A tryptophan on a helix is the most distinctive residue of this site on an Mtc1 family protein. Leucine, methionine and alanine add nonpolar surface, while a glutamate, a serine and the backbone of a loop offer polar partners.

Target sequence: MATWTWRFEKSDGAETEPAVEPEEFTTQGDAESWLGEYWKPLLAGGAEQVRLFEDATEIYGPMSLKAAEEA

Starting nanobody (VHH) sequence: EVQLLESGGGLVQPGGSLRLSCAASGFTSKFYAESWVRQAPGKGPEWVSGINTLIGIKYYADSVKGRFTISRDNSKNTLYLQMNSLRAEDTAVYYCARSRPDRDPYTTDADYRGQGTLVTVSS

Predicted structure:
């Protein structure tokens, strides 16, 4: 069973500790719903971009949280 | 089979309004980026507006801010573009596009694009 996780980064790709407790998910949809709920406090706490993983495989990213703020 | 189907284009006088629709089907992703891209005759594609459904943010090109409104009806899986105060320079084929949520919101690149709907703004 695959485990879905987010990696939290500064804009230069350096990993950062998220202000919201990270979780593990069993589906992509659950991981994405979590990010949709918490991206603002994550950004306020210093995470600037995220990457989505299925186990050790990067599925997509980086996705900038700062670009969303600028809209 | 995944599909994006645009509709609502037509001939309209300057100052008029149109609402474009883009019905999506066959997609299994819960979240995505969606956008409107237009292409005038003899020109390259121009990004017009976008929405990222994961973070709920809407974006507009400077040339359309205040005149166009992007929206989405999730129950119908349909993207809309309300175009008001239309000008001759808005004449183009309008395409809807869908991409992974990580796609740059200001790009014309897309994983999927419809066939387009023609908007003609002329006297």
């Amino acid at each position: 069973m695959a485990t879905w996780t987010w990696r939290f980064e500064k804009s230069d790709g350096a990993e950062t500790e998220p202000a919201v407790e990270p979780e593990e998910f069993t589906t992509q949809g659950d991981a994405e719903s979590w990010l949709g709920e918490y991206w603002k406090p994550l950004l306020a706490g210093g995470a600037e971009q995220v990457r989505l993983f299925e186990d050790a495989t990067e599925i997509y990213g980086p996705m900038s949280l700062k670009a969303a703020e600028e809209a | 089979e995944v599909q994006l189907l645009e509709s609502g284009g037509g001939l309209v006088q300057p100052g008029g309004s149109l609402r474009l629709s883009c019905a999506a089907s066959g997609f299994t992703s819960k979240f995505y980026a969606e956008s409107w891209v237009r292409q005038a005759p003899g020109k390259g594609p121009e990004w017009v507006s976008g929405i990222n459904t994961l973070i709920g943010i809407k974006y507009y090109a400077d040339s359309v801010k205040g005149r166009f409104t992007i929206s989405r009806d999730n129950s119908k899986n349909t993207l809309y573009l309300q175009m008001n105060s239309l000008r001759a320079e808005d004449t183009a084929v309008y395409y809807c596009a869908r991409s992974r949520p990580d796609r740059d919101p200001y790009t014309t690149d897309a994983d999927y694009r419809g066939q387009g709907t023609l908007v003609t703004v002329s006297s």

All structures and changes in binding are computed predictions, unconfirmed by measurement. Residues are numbered sequentially along each chain, without an antibody numbering scheme.

The starting binder uses all three of its binding loops, or CDRs. In CDR1, Lys30 hydrogen-bonds to target Ser33, and Phe31 lies against target Glu32 and Ser33. In CDR2, Leu54, Ile55, Ile57 and Tyr59 together cover target Glu32, Trp39, Met63, Ala68 and Ala71. In CDR3, Pro101 and Asp102 meet target Tyr60, and Asp102 hydrogen-bonds to the backbone of target Gly61. All mutations are in the binder.

## Mutant 1: P101I and D102W

With P101I and D102W, predicted affinity falls below that of the starting design. Two CDR3 residues that rested on target Tyr60 become larger and more hydrophobic, and the binder can no longer be placed reliably. Losing proline's rigidity or aspartate's hydrogen bond could be responsible. Neither mutation is kept.

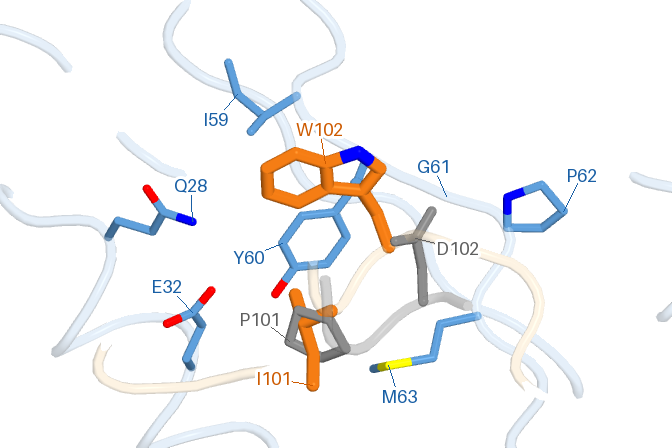
P101I and D102W near target Tyr60 and Gly61, with old side chains gray, new ones orange and target residues blue. In every panel, a dashed line is a polar contact in that particular model; only those that persist from model to model count as bonds in the text.

## Mutant 2: L54R and I57S

The mutant carrying L54R and I57S has diminished predicted binding. Binder Leu54 touched target Glu32 and Met63, while binder Ile57 touched target Trp39, Ala68 and Ala71. Arginine could in principle pair with the glutamate, but no dependable pose emerges. Giving up two hydrophobic side chains is a plausible cost, though their effects cannot be separated.

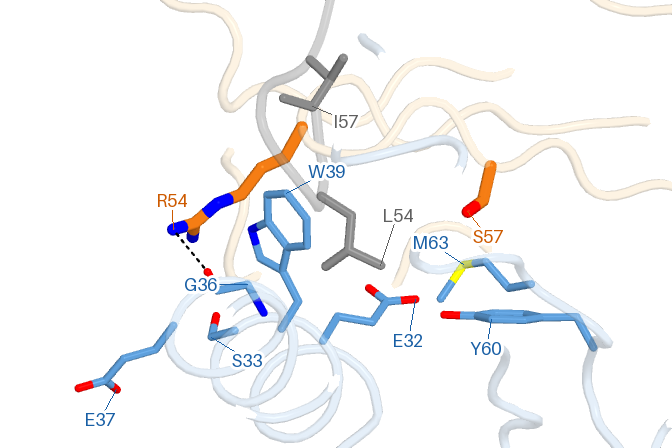
L54R and I57S with target Glu32, Trp39 and Met63.

## Mutant 3: D102I

D102I gives a worse predicted binder. Isoleucine's side chain cannot replace the hydrogen bond from aspartate to the target's Gly61 backbone. The new contacts are uncertain, but this single mutation suggests that the polar interaction matters.

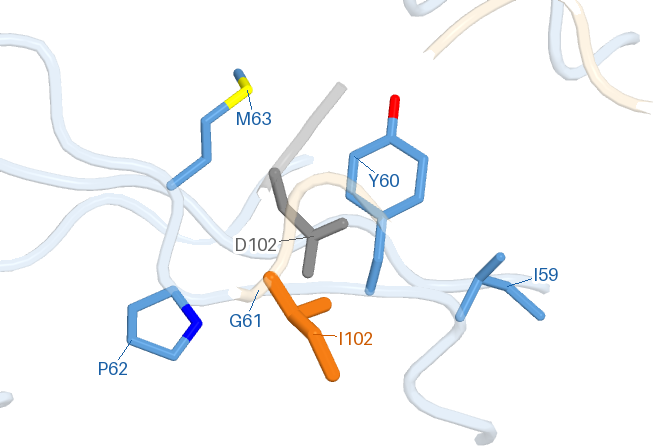
D102I beside target Tyr60, Gly61 and Met63.

## Mutant 4: P101L and D102L

Under P101L and D102L, modelled binding is impaired. The leucines offer nonpolar surface where proline and aspartate met target Tyr60, yet the complex has no well-defined arrangement. The missing hydrogen bond may again contribute, while the effect of P101L alone is unknown.

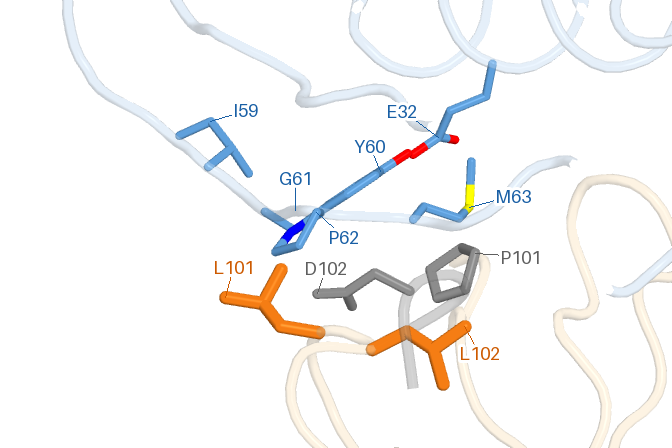
P101L and D102L near target Tyr60, Gly61 and Met63.

## Mutant 5: D102W

Compared with the best design so far, still the starting one, D102W is predicted to bind more weakly. An indole might stack on target Tyr60, but no reliable pose supports this. Its bulk probably suits the space beside target Gly61 less well than a small carboxylate does.

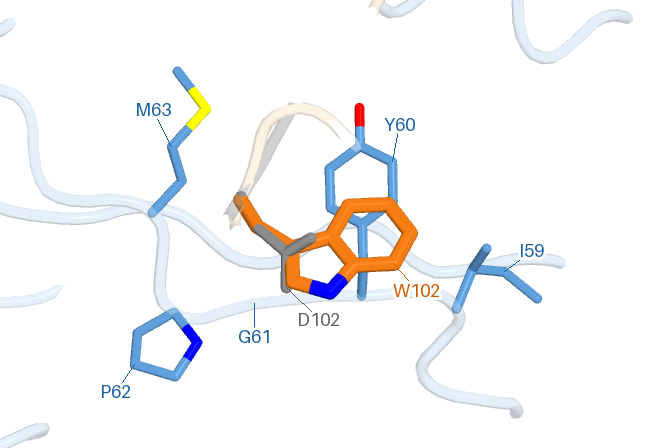
D102W, laid onto the earlier design's pose, beside target Tyr60 and Gly61.

## Mutant 6: L54M and D102Y

With L54M and D102Y, computed affinity falls. Methionine keeps a hydrophobic side chain where leucine met target Glu32 and Met63. Tyrosine can hydrogen-bond, but its hydroxyl may reach too far to replace aspartate at target Gly61. The pose is uncertain, neither mutation can be singled out, and the starting design stands.

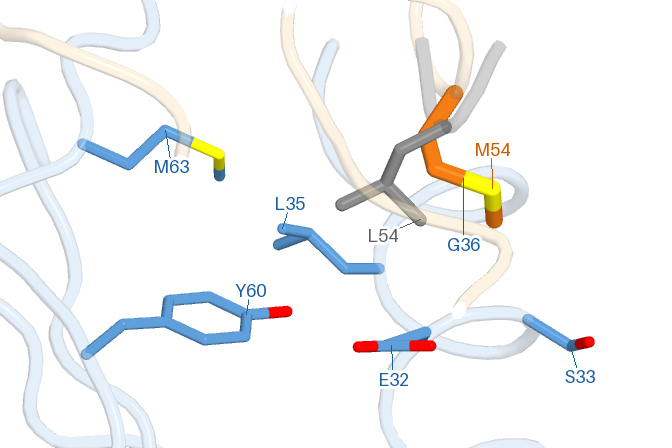
L54M near target Glu32, Leu35 and Met63.

## Mutant 7: I55L

The I55L mutant shows greatly enhanced predicted binding. In CDR2, isoleucine lay against target Trp39, Met63 and Ala68. Leucine keeps the Trp39 contact and adds a hydrogen bond to that residue through its own backbone, although neighbouring binder Leu54 loses touch with target Met63.

Leucine branches one carbon farther from the main chain than isoleucine, which may let the backbone approach the tryptophan. The mutation is carried forward.

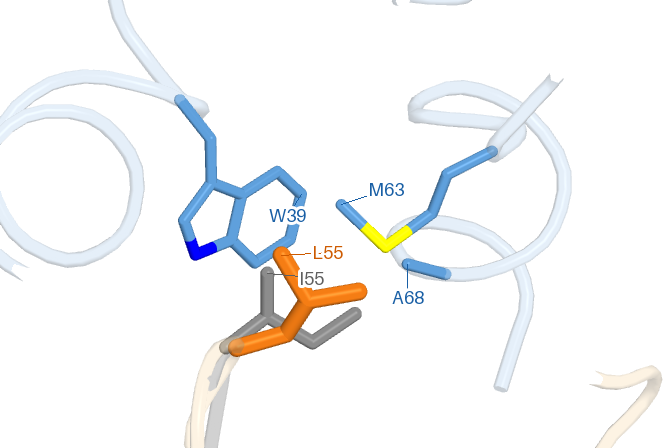
I55L with target Trp39, Met63 and Ala68.

## Mutant 8: I57V

I57V yields a better predicted binder. With Leu55 in place, binder Ile57 contacts only target Trp39, whereas valine contacts both Trp39 and Ala68. Removing one carbon while staying hydrophobic may let CDR2 settle more closely against these helical residues. Val57 is retained.

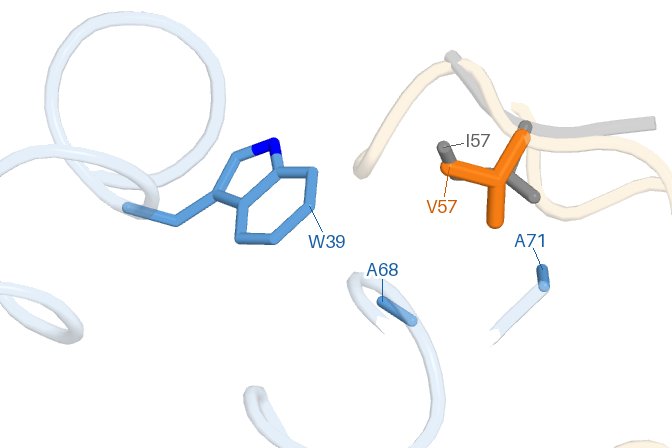
I57V with target Trp39, Ala68 and Ala71.

## Mutant 9: K58R and Y106R

Under K58R and Y106R, predicted binding is improved. In CDR2, Arg58 only grazes target Ala71, as lysine did. In CDR3, Arg106 brushes target Ala67, where tyrosine had no consistent contact. Elsewhere, binder Leu55 gains contact with target Leu35, and binder Pro101 with target Met63.

The arginines' own contacts explain little, so the benefit may be indirect, and neither can be credited alone. Both join the best design so far.

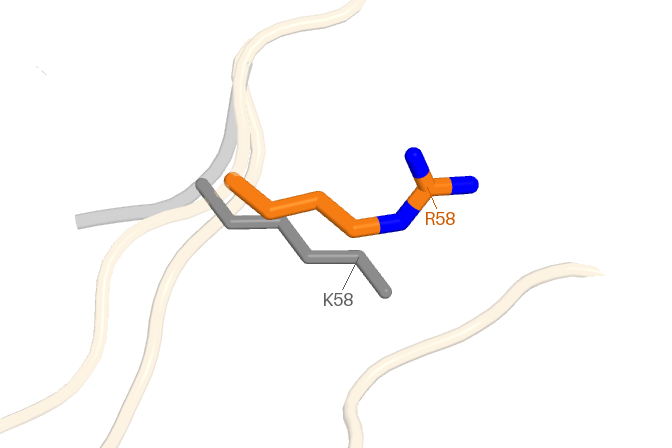
K58R, with no target residue near enough to be drawn.

## Mutant 10: F31E and D102W

Against the updated design, F31E with D102W is predicted to be far weaker. Binder Phe31 lay on target Glu32 and Ser33, so glutamate there risks charge repulsion. Tryptophan displaces an aspartate that now nestles against target Tyr60, Gly61 and Met63 while keeping its hydrogen bond. No trustworthy pose results, and the share due to F31E is unknown. Both are discarded.

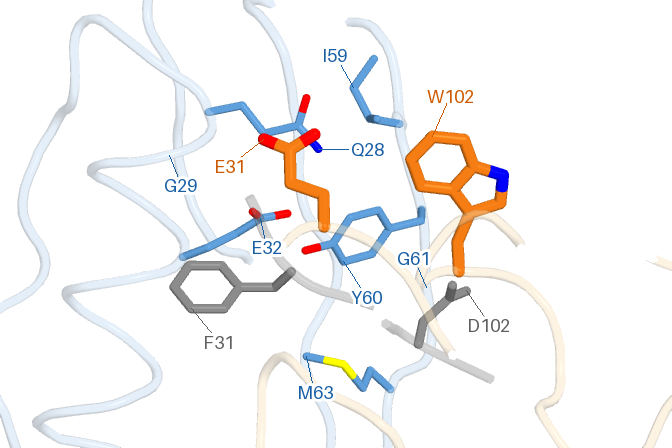
F31E and D102W with target Glu32, Tyr60 and Gly61.

## Mutant 11: F31Y

With F31Y, predicted affinity stays about where it was. The ring still rests on target Glu32 and Ser33, and tyrosine adds a hydrogen bond to Ser33. That bond may merely repay the cost of taking a hydroxyl out of water. The binder keeps Phe31.

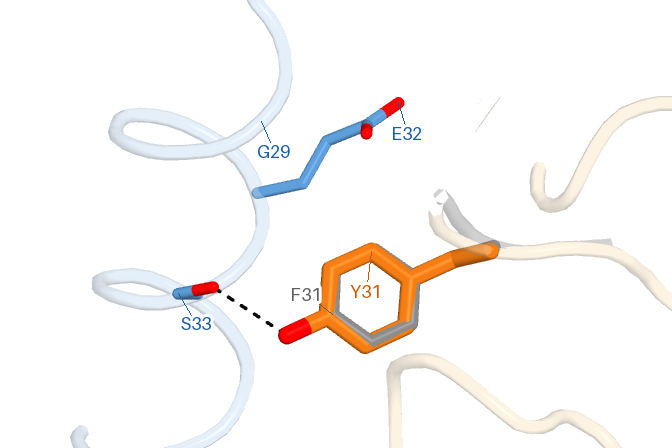
F31Y beside target Gly29, Glu32 and Ser33.

## Mutant 12: D102L

The D102L mutant has sharply diminished binding in the model. Leucine resembles aspartate in branching, but its side chain cannot hydrogen-bond to target Gly61, and the binder's placement becomes uncertain. A similar shape therefore seems insufficient here.

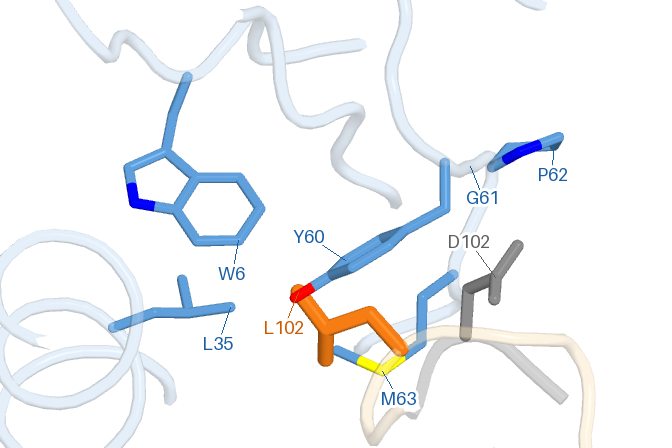
D102L near target Tyr60, Gly61 and Met63.

## Mutant 13: L55K and R58T

L55K and R58T make a far worse predicted binder. Binder Leu55 contacted target Leu35, Trp39 and Met63. Lysine instead lies along target Trp39 and Leu65 and hydrogen-bonds to the backbones of Ser64 and Lys66, without the backbone bond to Trp39. Binder Thr58 loses arginine's faint contact with target Ala71.

The pose shifts. Binder Ser29 and Lys30 gain hydrogen bonds to target Glu32, but binder Phe31, Leu54 and Val57 part from target Ser33, Glu32 and Trp39, respectively. The new bonds apparently cannot repay the lost packing.

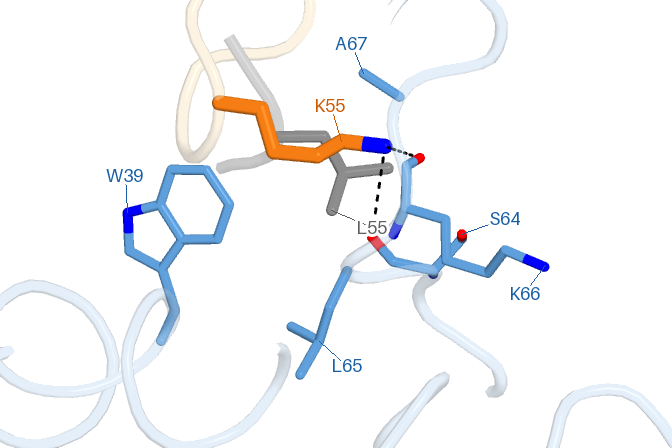
L55K, with the old binder laid onto the new pose, near target Trp39, Ser64 and Lys66.

## Mutant 14: L55R

Under L55R, predicted binding is severely impaired. Like lysine, arginine stays on target Trp39 but leaves Leu35 and Met63 to bond with the backbones of Ser64 and Lys66. The pose shifts, with the same gains and losses elsewhere. Since binder Arg58 is unchanged, a long cationic side chain at position 55 is enough, probably because its charge draws it away from the nonpolar patch.

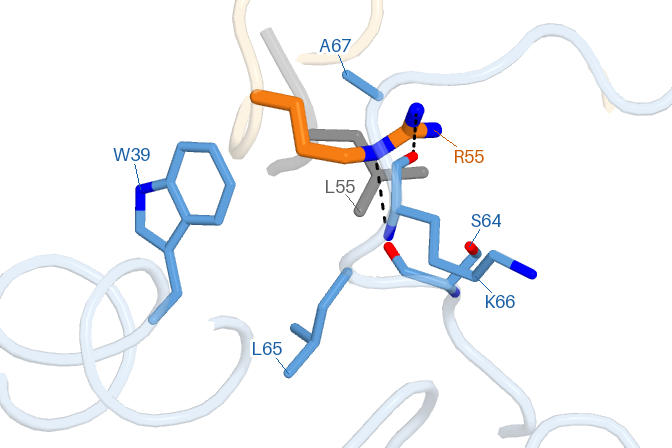
L55R, with the old binder laid onto the new pose, near target Trp39, Leu65 and Lys66.

## Mutant 15: D102F

Relative to the best design so far, D102F is computed to bind far more weakly. Phenylalanine touches target Tyr60 and Met63 but loses both the contact and the hydrogen bond with Gly61. Binder Leu55 also separates from target Leu35 and Met63, and binder Arg100 from target Tyr60. This suggests that aspartate helps seat the wider interface.

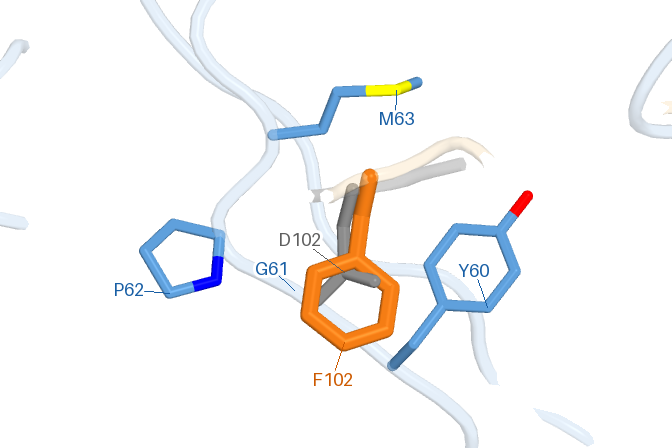
D102F beside target Tyr60, Gly61 and Met63.

## Mutant 16: F31Y and L55K

With F31Y and L55K, predicted affinity falls steeply. Binder Lys55 again reaches the backbones of target Ser64 and Lys66, and in the shifted pose binder Tyr31 bonds to those of target Glu32 and Gly36. Binder Leu54 loses target Glu32, and binder Val57 loses target Trp39 and Ala71. Because F31Y alone was about neutral, L55K is the likelier cause. Neither is kept.

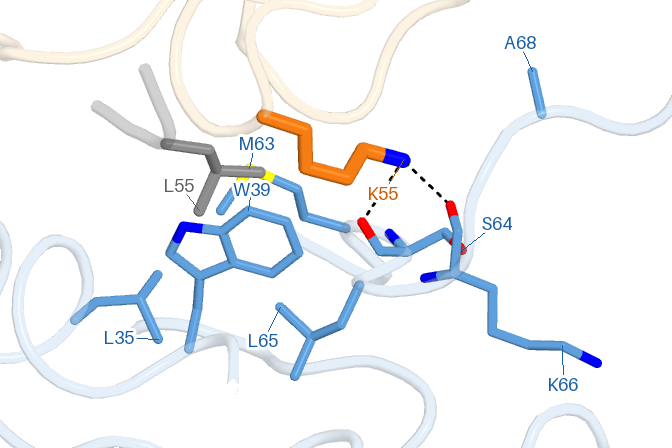
L55K with target Leu35, Trp39, Met63 and Ser64.

## What the target favors

The best design overall carries I55L, I57V, K58R and Y106R. It is predicted to bind far better than the starting design, through a confidently modelled interface.

Final sequence: EVQLLESGGGLVQPGGSLRLSCAASGFTSKFYAESWVRQAPGKGPEWVSGINTLLGVRYYADSVKGRFTISRDNSKNTLYLQMNSLRAEDTAVYYCARSRPDRDPRTTDADYRGQGTLVTVSS

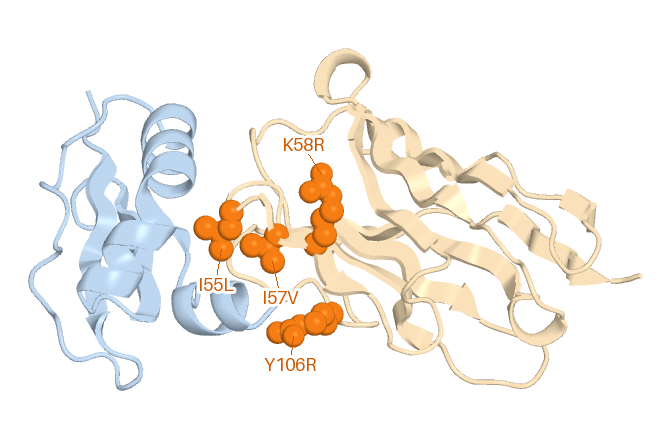
The final complex, with the target pale blue, the binder pale orange and side chains that differ from the start as orange spheres.

The predictions favor a hydrophobic CDR2 around target Trp39. Leucine suits binder position 55, where it also meets target Leu35 and Met63 and its backbone bonds to the tryptophan. It is flanked by Leu54 and a compact Val57. In CDR3, they favor aspartate at 102, bonded to the target's Gly61 backbone, with binder Pro101 alongside on target Tyr60. Either phenylalanine or tyrosine serves at binder position 31, and the peripheral arginines at 58 and 106 are favored as a pair.

The predictions disfavor aliphatic or aromatic replacements at 102, long positive side chains at 55, and making 54 and 57 polar together. They also argue against adding hydrogen bonds at the expense of the nonpolar packing around target Trp39.